User: The target is holo-[acyl-carrier-protein] synthase from Pseudomonadota.

Target sequence: MIIGLGSDLCNIERIQASLDRFGERFENRVFTDVERAKAARRPFTRAGTYAKRFAAKEAFSKAVGTGFKRGVFMKDIGVVNAPSGAPTLALTGGAAERLAAMIPPGHTAHIHLTLTDDHPWAQAFVIIEAIKD

Starting minibinder: DLMDEFGDLNIEYLGMAGVLVFFENLEELEKMNASELMDKIDEIAANSPASEKTKKEFVKAMKKAVRAAQ

Folding the sequences together gives this model.
Amino acid sequence: MIIGLGSDLCNIERIQASLDRFGERFENRVFTDVERAKAARRPFTRAGTYAKRFAAKEAFSKAVGTGFKRGVFMKDIGVVNAPSGAPTLALTGGAAERLAAMIPPGHTAHIHLTLTDDHPWAQAFVIIEAIKD
Amino acid sequence: DLMDEFGDLNIEYLGMAGVLVFFENLEELEKMNASELMDKIDEIAANSPASEKTKKEFVKAMKKAVRAAQ
């Protein structure tokens, strides 16, 4: 059963401006080490890669319906790639706890993530599915 | 640090869009005195697409942080 849905649009040019002005200060506050490593692999698309991840975090926060809490949640919601190469979310800390609270007894959560961009827009969609054990 | 608290309050009340707002204003915010910060907080809230309830709570929390830092 679907238990959450969220989407977001992120302007890549705003991400680029923050990267240009603040560099690591911006990166370290918002993104996981895995996300930073992914963005670094392709310098010409680095801002777009970050913008998709930025949108994914907001899309997830909408899907769980709780928003963000002070100092915790941006890095608790990390985009990673499955062995297939498909994007998904790795959740830690407060994000993992909030998702766990939504799951009905005897179910496991599956997160579906899709990312796209069409400059200057990056987009993410998140569907949270509860599947019977 | 007041700027760290501002960053946290922007994300809490304004979401990921609040993160961008915070960084876009950060150089200016770091140079402002308490009176200037009070005015800037009102400007940030006025420009936000958030609900009026959320804006009021944001302004209250931000201004409380400025007063506590004096």

Advisor: All structures and outcomes here are computed predictions, untested by experiment.

User: The first candidate is D4A. The binder's D4, in helix 1, forms a salt bridge and a backbone hydrogen bond with target R29. Is the mutation harmful or helpful to the complex?

Advisor: Neither; it is predicted to be roughly neutral, so the starting design remains the template, the best design so far. A4 loses the salt bridge but keeps the backbone bond, suggesting that this charge is dispensable.

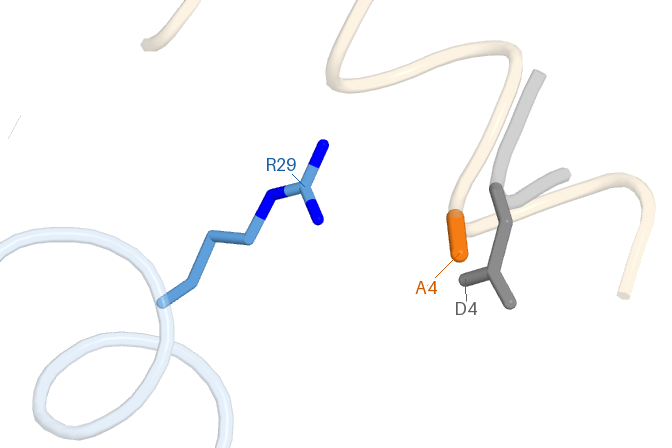
D4A beside target R29, with the old side chain gray, the new one orange and the target blue. The close-ups each come from a single predicted structure, whose polar contacts are dashed; the text counts only contacts that most of the models share.

User: Binder E24, in helix 2, has a salt bridge to target R14 and a backbone hydrogen bond with R21. Can the E24Q variant out-bind the template?

Advisor: No, it is predicted to fall short. No reliable pose emerges. Glutamine is similar in size but uncharged, so losing the attraction to R14 is the likely cost.

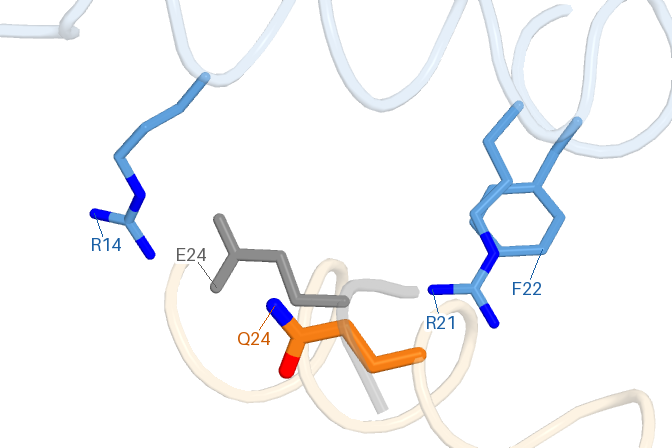
E24Q with target R14, R21 and F22.

User: Binder M16 nestles against target F54, K57, E58, F68 and M74, with a backbone hydrogen bond to E58. Would swapping the template for the M16G variant improve our hit?

Advisor: No, it is a predicted setback, with the binder's placement uncertain. Glycine has no side chain, so it probably leaves this largely hydrophobic pocket empty.

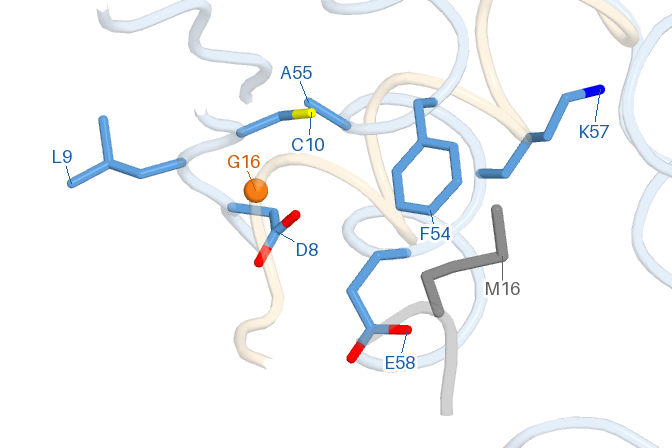
M16G overlaid on the template's pose, near target F54, K57 and E58.

User: E24L puts leucine in place of the glutamate that pairs with target R14. Which direction does binding move?

Advisor: Sharply downward in the prediction, with no dependable pose. Leucine offers neither charge nor side-chain hydrogen bonds, which presumably suits the nearby arginines even less than glutamine does.

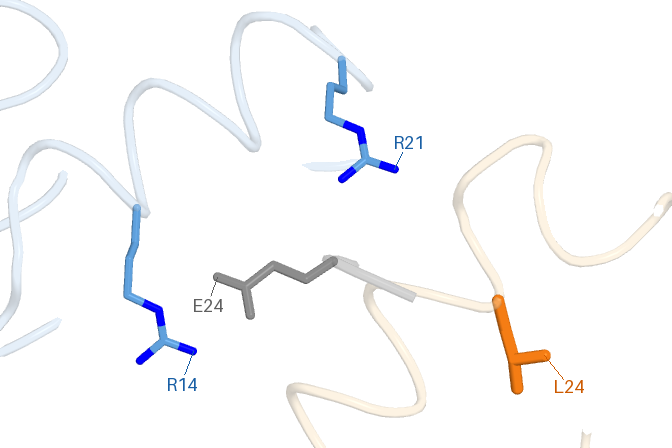
E24L overlaid on the template's pose, with target R14 and R21.

User: E24R reverses the charge of that same partner of target R14. Is it deleterious to binding?

Advisor: Yes, it is predicted to be strongly deleterious. The binder cannot be placed with confidence, but repulsion from the target's arginines is plausible. All three substitutions point to a need for negative charge here.

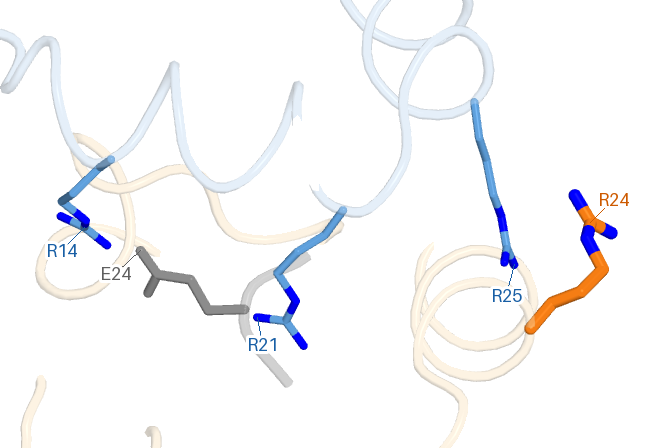
E24R overlaid on the template's pose, with target R14, R21 and R25.

User: Binder G7, in helix 1, only grazes target R29. Is G7L harmful or helpful?

Advisor: Helpful, by a large predicted margin, and this candidate becomes the template. L7 rests against R29, while binder D4 loses its backbone bond to that arginine and binder F23 stops packing on it. Leucine probably covers the arginine's hydrocarbon stem, and may also steady the helix better than flexible glycine.

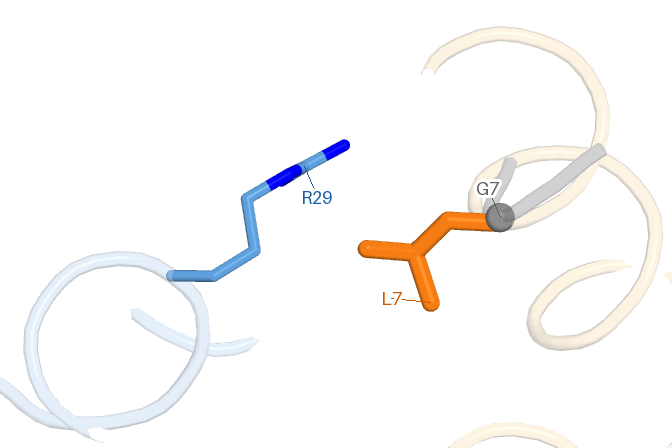
G7L beside target R29.

User: Binder E12 lightly brushes target F68 and R70, while binder L26 lies against target F22 and R25. Can a candidate with E12P and L26M out-bind the template?

Advisor: No, its predicted binding falls short. P12 packs against target K69 and R70, and M26 keeps leucine's partners. Binder D4 regains its backbone bond, and binder L20 reaches target I15. These gains don't explain the decline. Proline may strain helix 1, but neither mutation is tested alone.

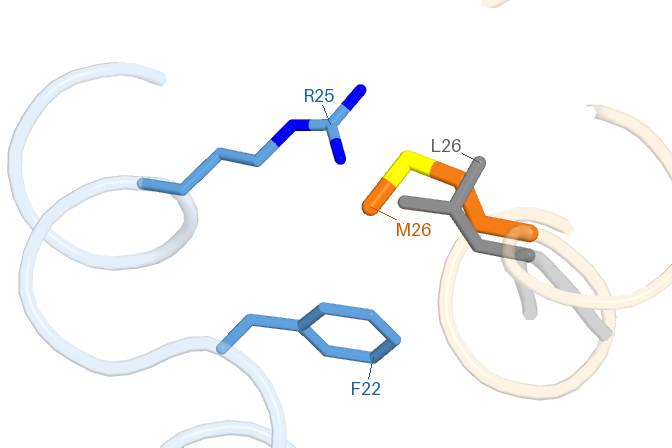
L26M with target F22 and R25.

User: Binder M38, in helix 3, has no consistent contact with the target. Would switching to the M38F variant improve our hit?

Advisor: No, it is modelled as a lateral change, and the template stays. F38 makes no lasting contact either, which probably explains the indifference.

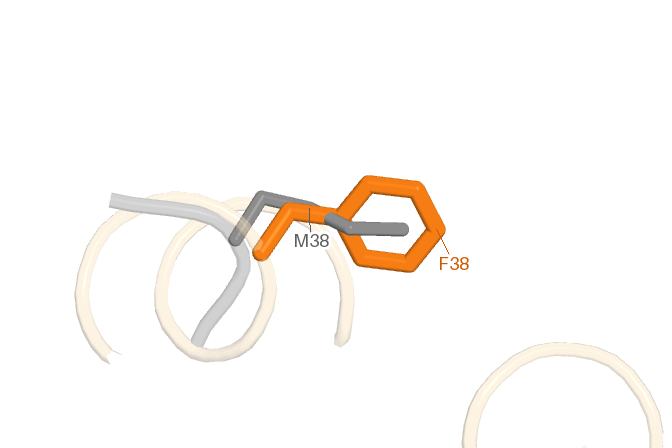
M38F, with no target residue close enough to draw.

User: Now M16G is paired with F23Y. Binder M16 fills the pocket around target F54, and binder F23 sits against target F22 and F26. Which way does binding move?

Advisor: Downward, as computed. G16 keeps the backbone bond to target E58 but loses the pocket packing, while Y23 retains both aromatic partners. Binder E12 gains contact with target R70, and binder I11 loses target M74. Since M16G also hurts alone, it is the likelier cause.

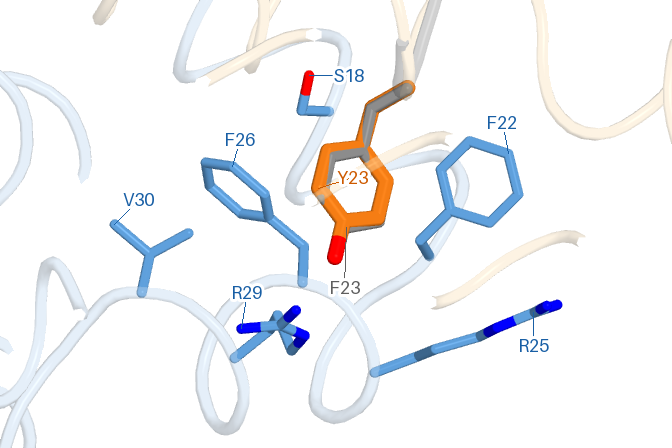
F23Y among target residues including F22, R25 and F26.

User: Binder I11, in helix 1, packs against target F68 and M74. Is I11A deleterious to binding?

Advisor: No; it is predicted to be advantageous, and it joins G7L in the template. A11 only skims F68, but binder L7 now reaches M74, binder E12 meets target K69, and binder D4 recovers its backbone bond to target R29. Binder L20 loses contact with target F26. The smaller side chain may let helix 1 settle more favorably.

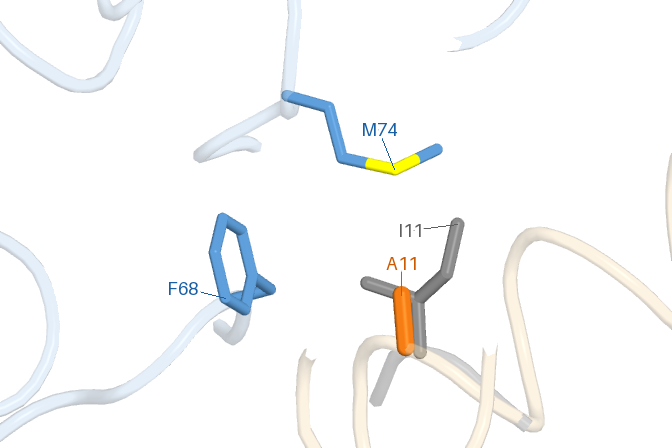
I11A with target F68 and M74.

User: Binder G15, in the loop before helix 2, has only glancing contact with target E58 and F68. Is G15K harmful or helpful?

Advisor: Very harmful, the prediction says, and no trustworthy pose results. Although lysine could in principle pair with E58, there may be no room for it, or the loop may need a backbone shape that favors glycine.

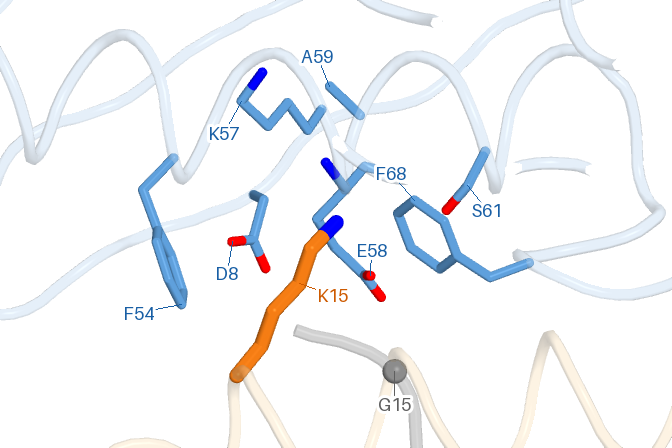
G15K overlaid on the template's pose, near target K57, E58 and F68.

User: Binder L7 contacts target R29 and M74, and binder V19 contacts target F54 and M74. Can a candidate with L7V and V19F out-bind the template?

Advisor: No, it is predicted to fall far short. V7 keeps only R29, while F19 adds target F26, R29 and V30 to valine's partners. Binder L20 and F23 also gain contacts, and binder D4 loses its salt bridge. More contact need not mean a better fit: phenylalanine may crowd the interface, or valine may be too short at position 7. The two effects can't be separated.

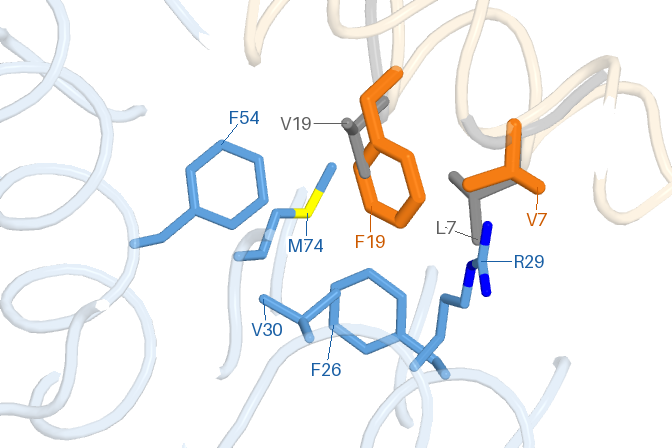
V19F and L7V with target F26, R29, V30, F54 and M74.

User: M16Y changes the binder's methionine in the pocket by target F54, and L26I changes its leucine against target F22 and R25. Would adopting both improve our hit?

Advisor: No, a major setback is predicted. The pose shifts: Y16 lies against target R14, I15 and F54, hydrogen bonding to S18 and the backbone of R14, while I26 moves to target R29. Binder D1 and E5 gain salt bridges, but binder D8 loses its own. Tyrosine may not fit the methionine's pocket, though L26I could contribute.

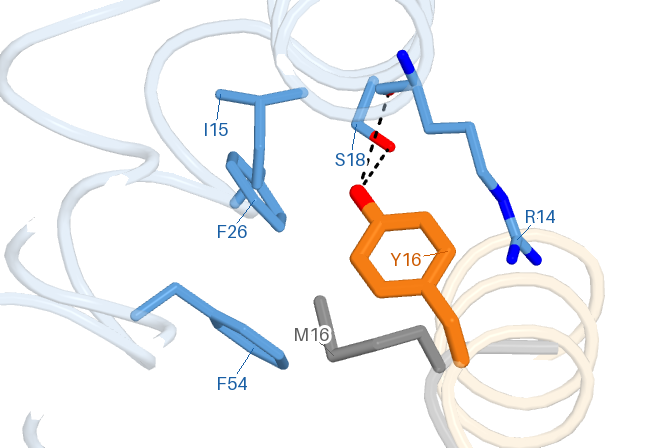
M16Y with target R14, I15, S18 and F54, the old binder overlaid on the new pose.

User: Next to the pocket-filling M16, binder A17 makes faint contact with target R14. Which direction does binding move with M16V and A17Y?

Advisor: Steeply downward in the prediction, leaving no credible pose to inspect. Valine may underfill the pocket and tyrosine may crowd R14, but either explanation is an inference.

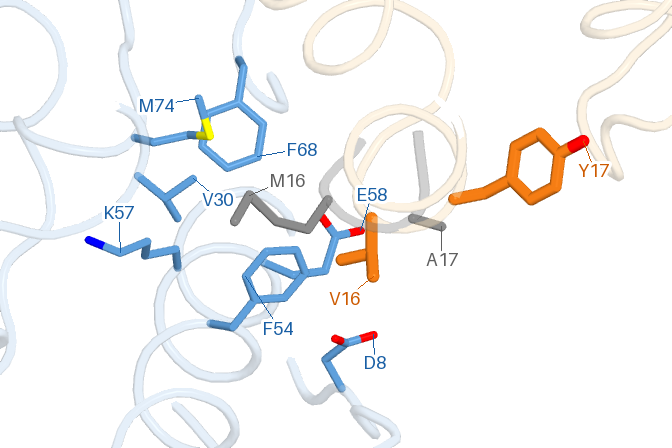
M16V and A17Y overlaid on the template's pose, near target F54, E58, F68 and M74.

User: Binder F23 leans on target F22 and F26, and binder E24 pairs with target R14. Is combining F23L with E24Q deleterious?

Advisor: Yes, it is predicted to be severely deleterious, and the pose is unresolved. E24Q already hurts alone. Losing the aromatic ring may add to the damage, but F23L is not tested separately.

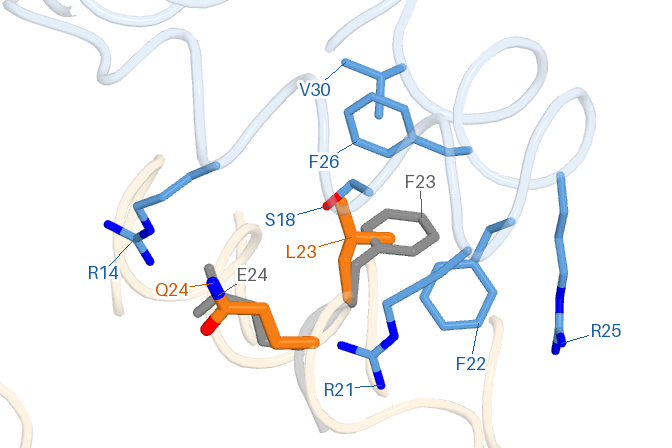
F23L and E24Q overlaid on the template's pose, near target R14, R21, F22 and F26.

User: Binder E30, in helix 2, forms a salt bridge with target R25. Is E30R harmful or helpful?

Advisor: Harmful, according to the prediction. R30 puts a positive charge close to R25, probably turning attraction into repulsion.

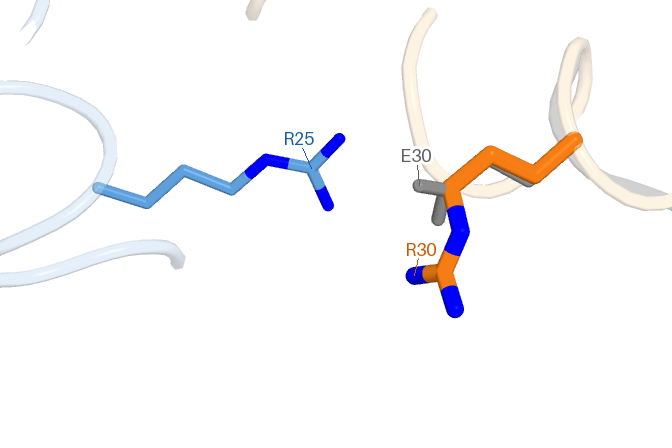
E30R beside target R25.

User: Binder A17 scarcely reaches target R14, and binder F23 packs against target F22 and F26. Can a candidate with A17E and F23Y out-bind the template?

Advisor: Yes, it is predicted to, and both mutations enter the template. E17 forms a salt bridge with R14, alongside the one from binder E24, and Y23 keeps both aromatic partners. The added charge pair is a plausible reason, though neither mutation can be credited alone.

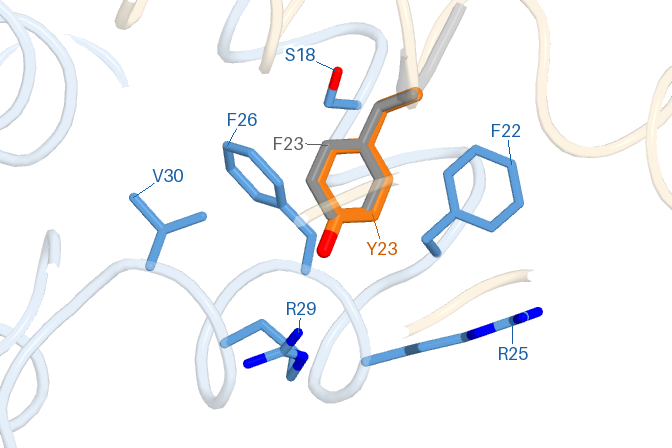
F23Y with target residues including S18, F22 and F26.

User: Which design is best overall, and what does this target want from a binder?

Advisor: The best carries G7L, I11A, A17E and F23Y. It is predicted to bind far better than the start, with a confidently modelled interface.

Final sequence: DLMDEFLDLNAEYLGMEGVLVFYENLEELEKMNASELMDKIDEIAANSPASEKTKKEFVKAMKKAVRAAQ

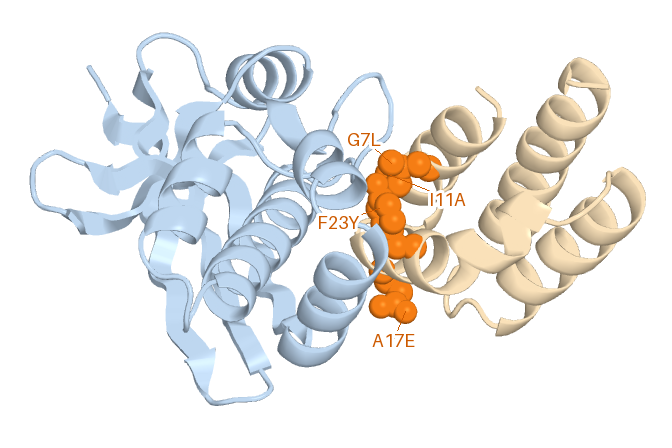
The final complex, with the target pale blue, the binder pale orange and the side chains changed by G7L, I11A, A17E and F23Y as orange spheres.

The predictions favor a hydrophobic core on binder helix 2. M16 fills the pocket formed by target F54, K57, E58, F68 and M74, and every candidate replacing it fares worse. Binder V19 and L20 also cover target F54, an aromatic ring at position 23 meets target F22 and F26, and binder L26 lies against target F22 and R25. On helix 1, the preference is for leucine at 7, against target R29 and M74, with a small alanine at 11.

Around that core, the predictions favor acidic side chains facing the target's arginines: binder E24 and probably E17 at R14, and binder E30 at R25. Binder D4 and D8 pair with target R29, although the charge on D4 appears optional.

They argue against removing the negative charge at binder position 24, reversing it at 24 or 30, emptying the pocket at 16, or replacing G15 with lysine. Proline at 12 and a bulky ring at 19 are also suspect, though each appears only alongside another mutation.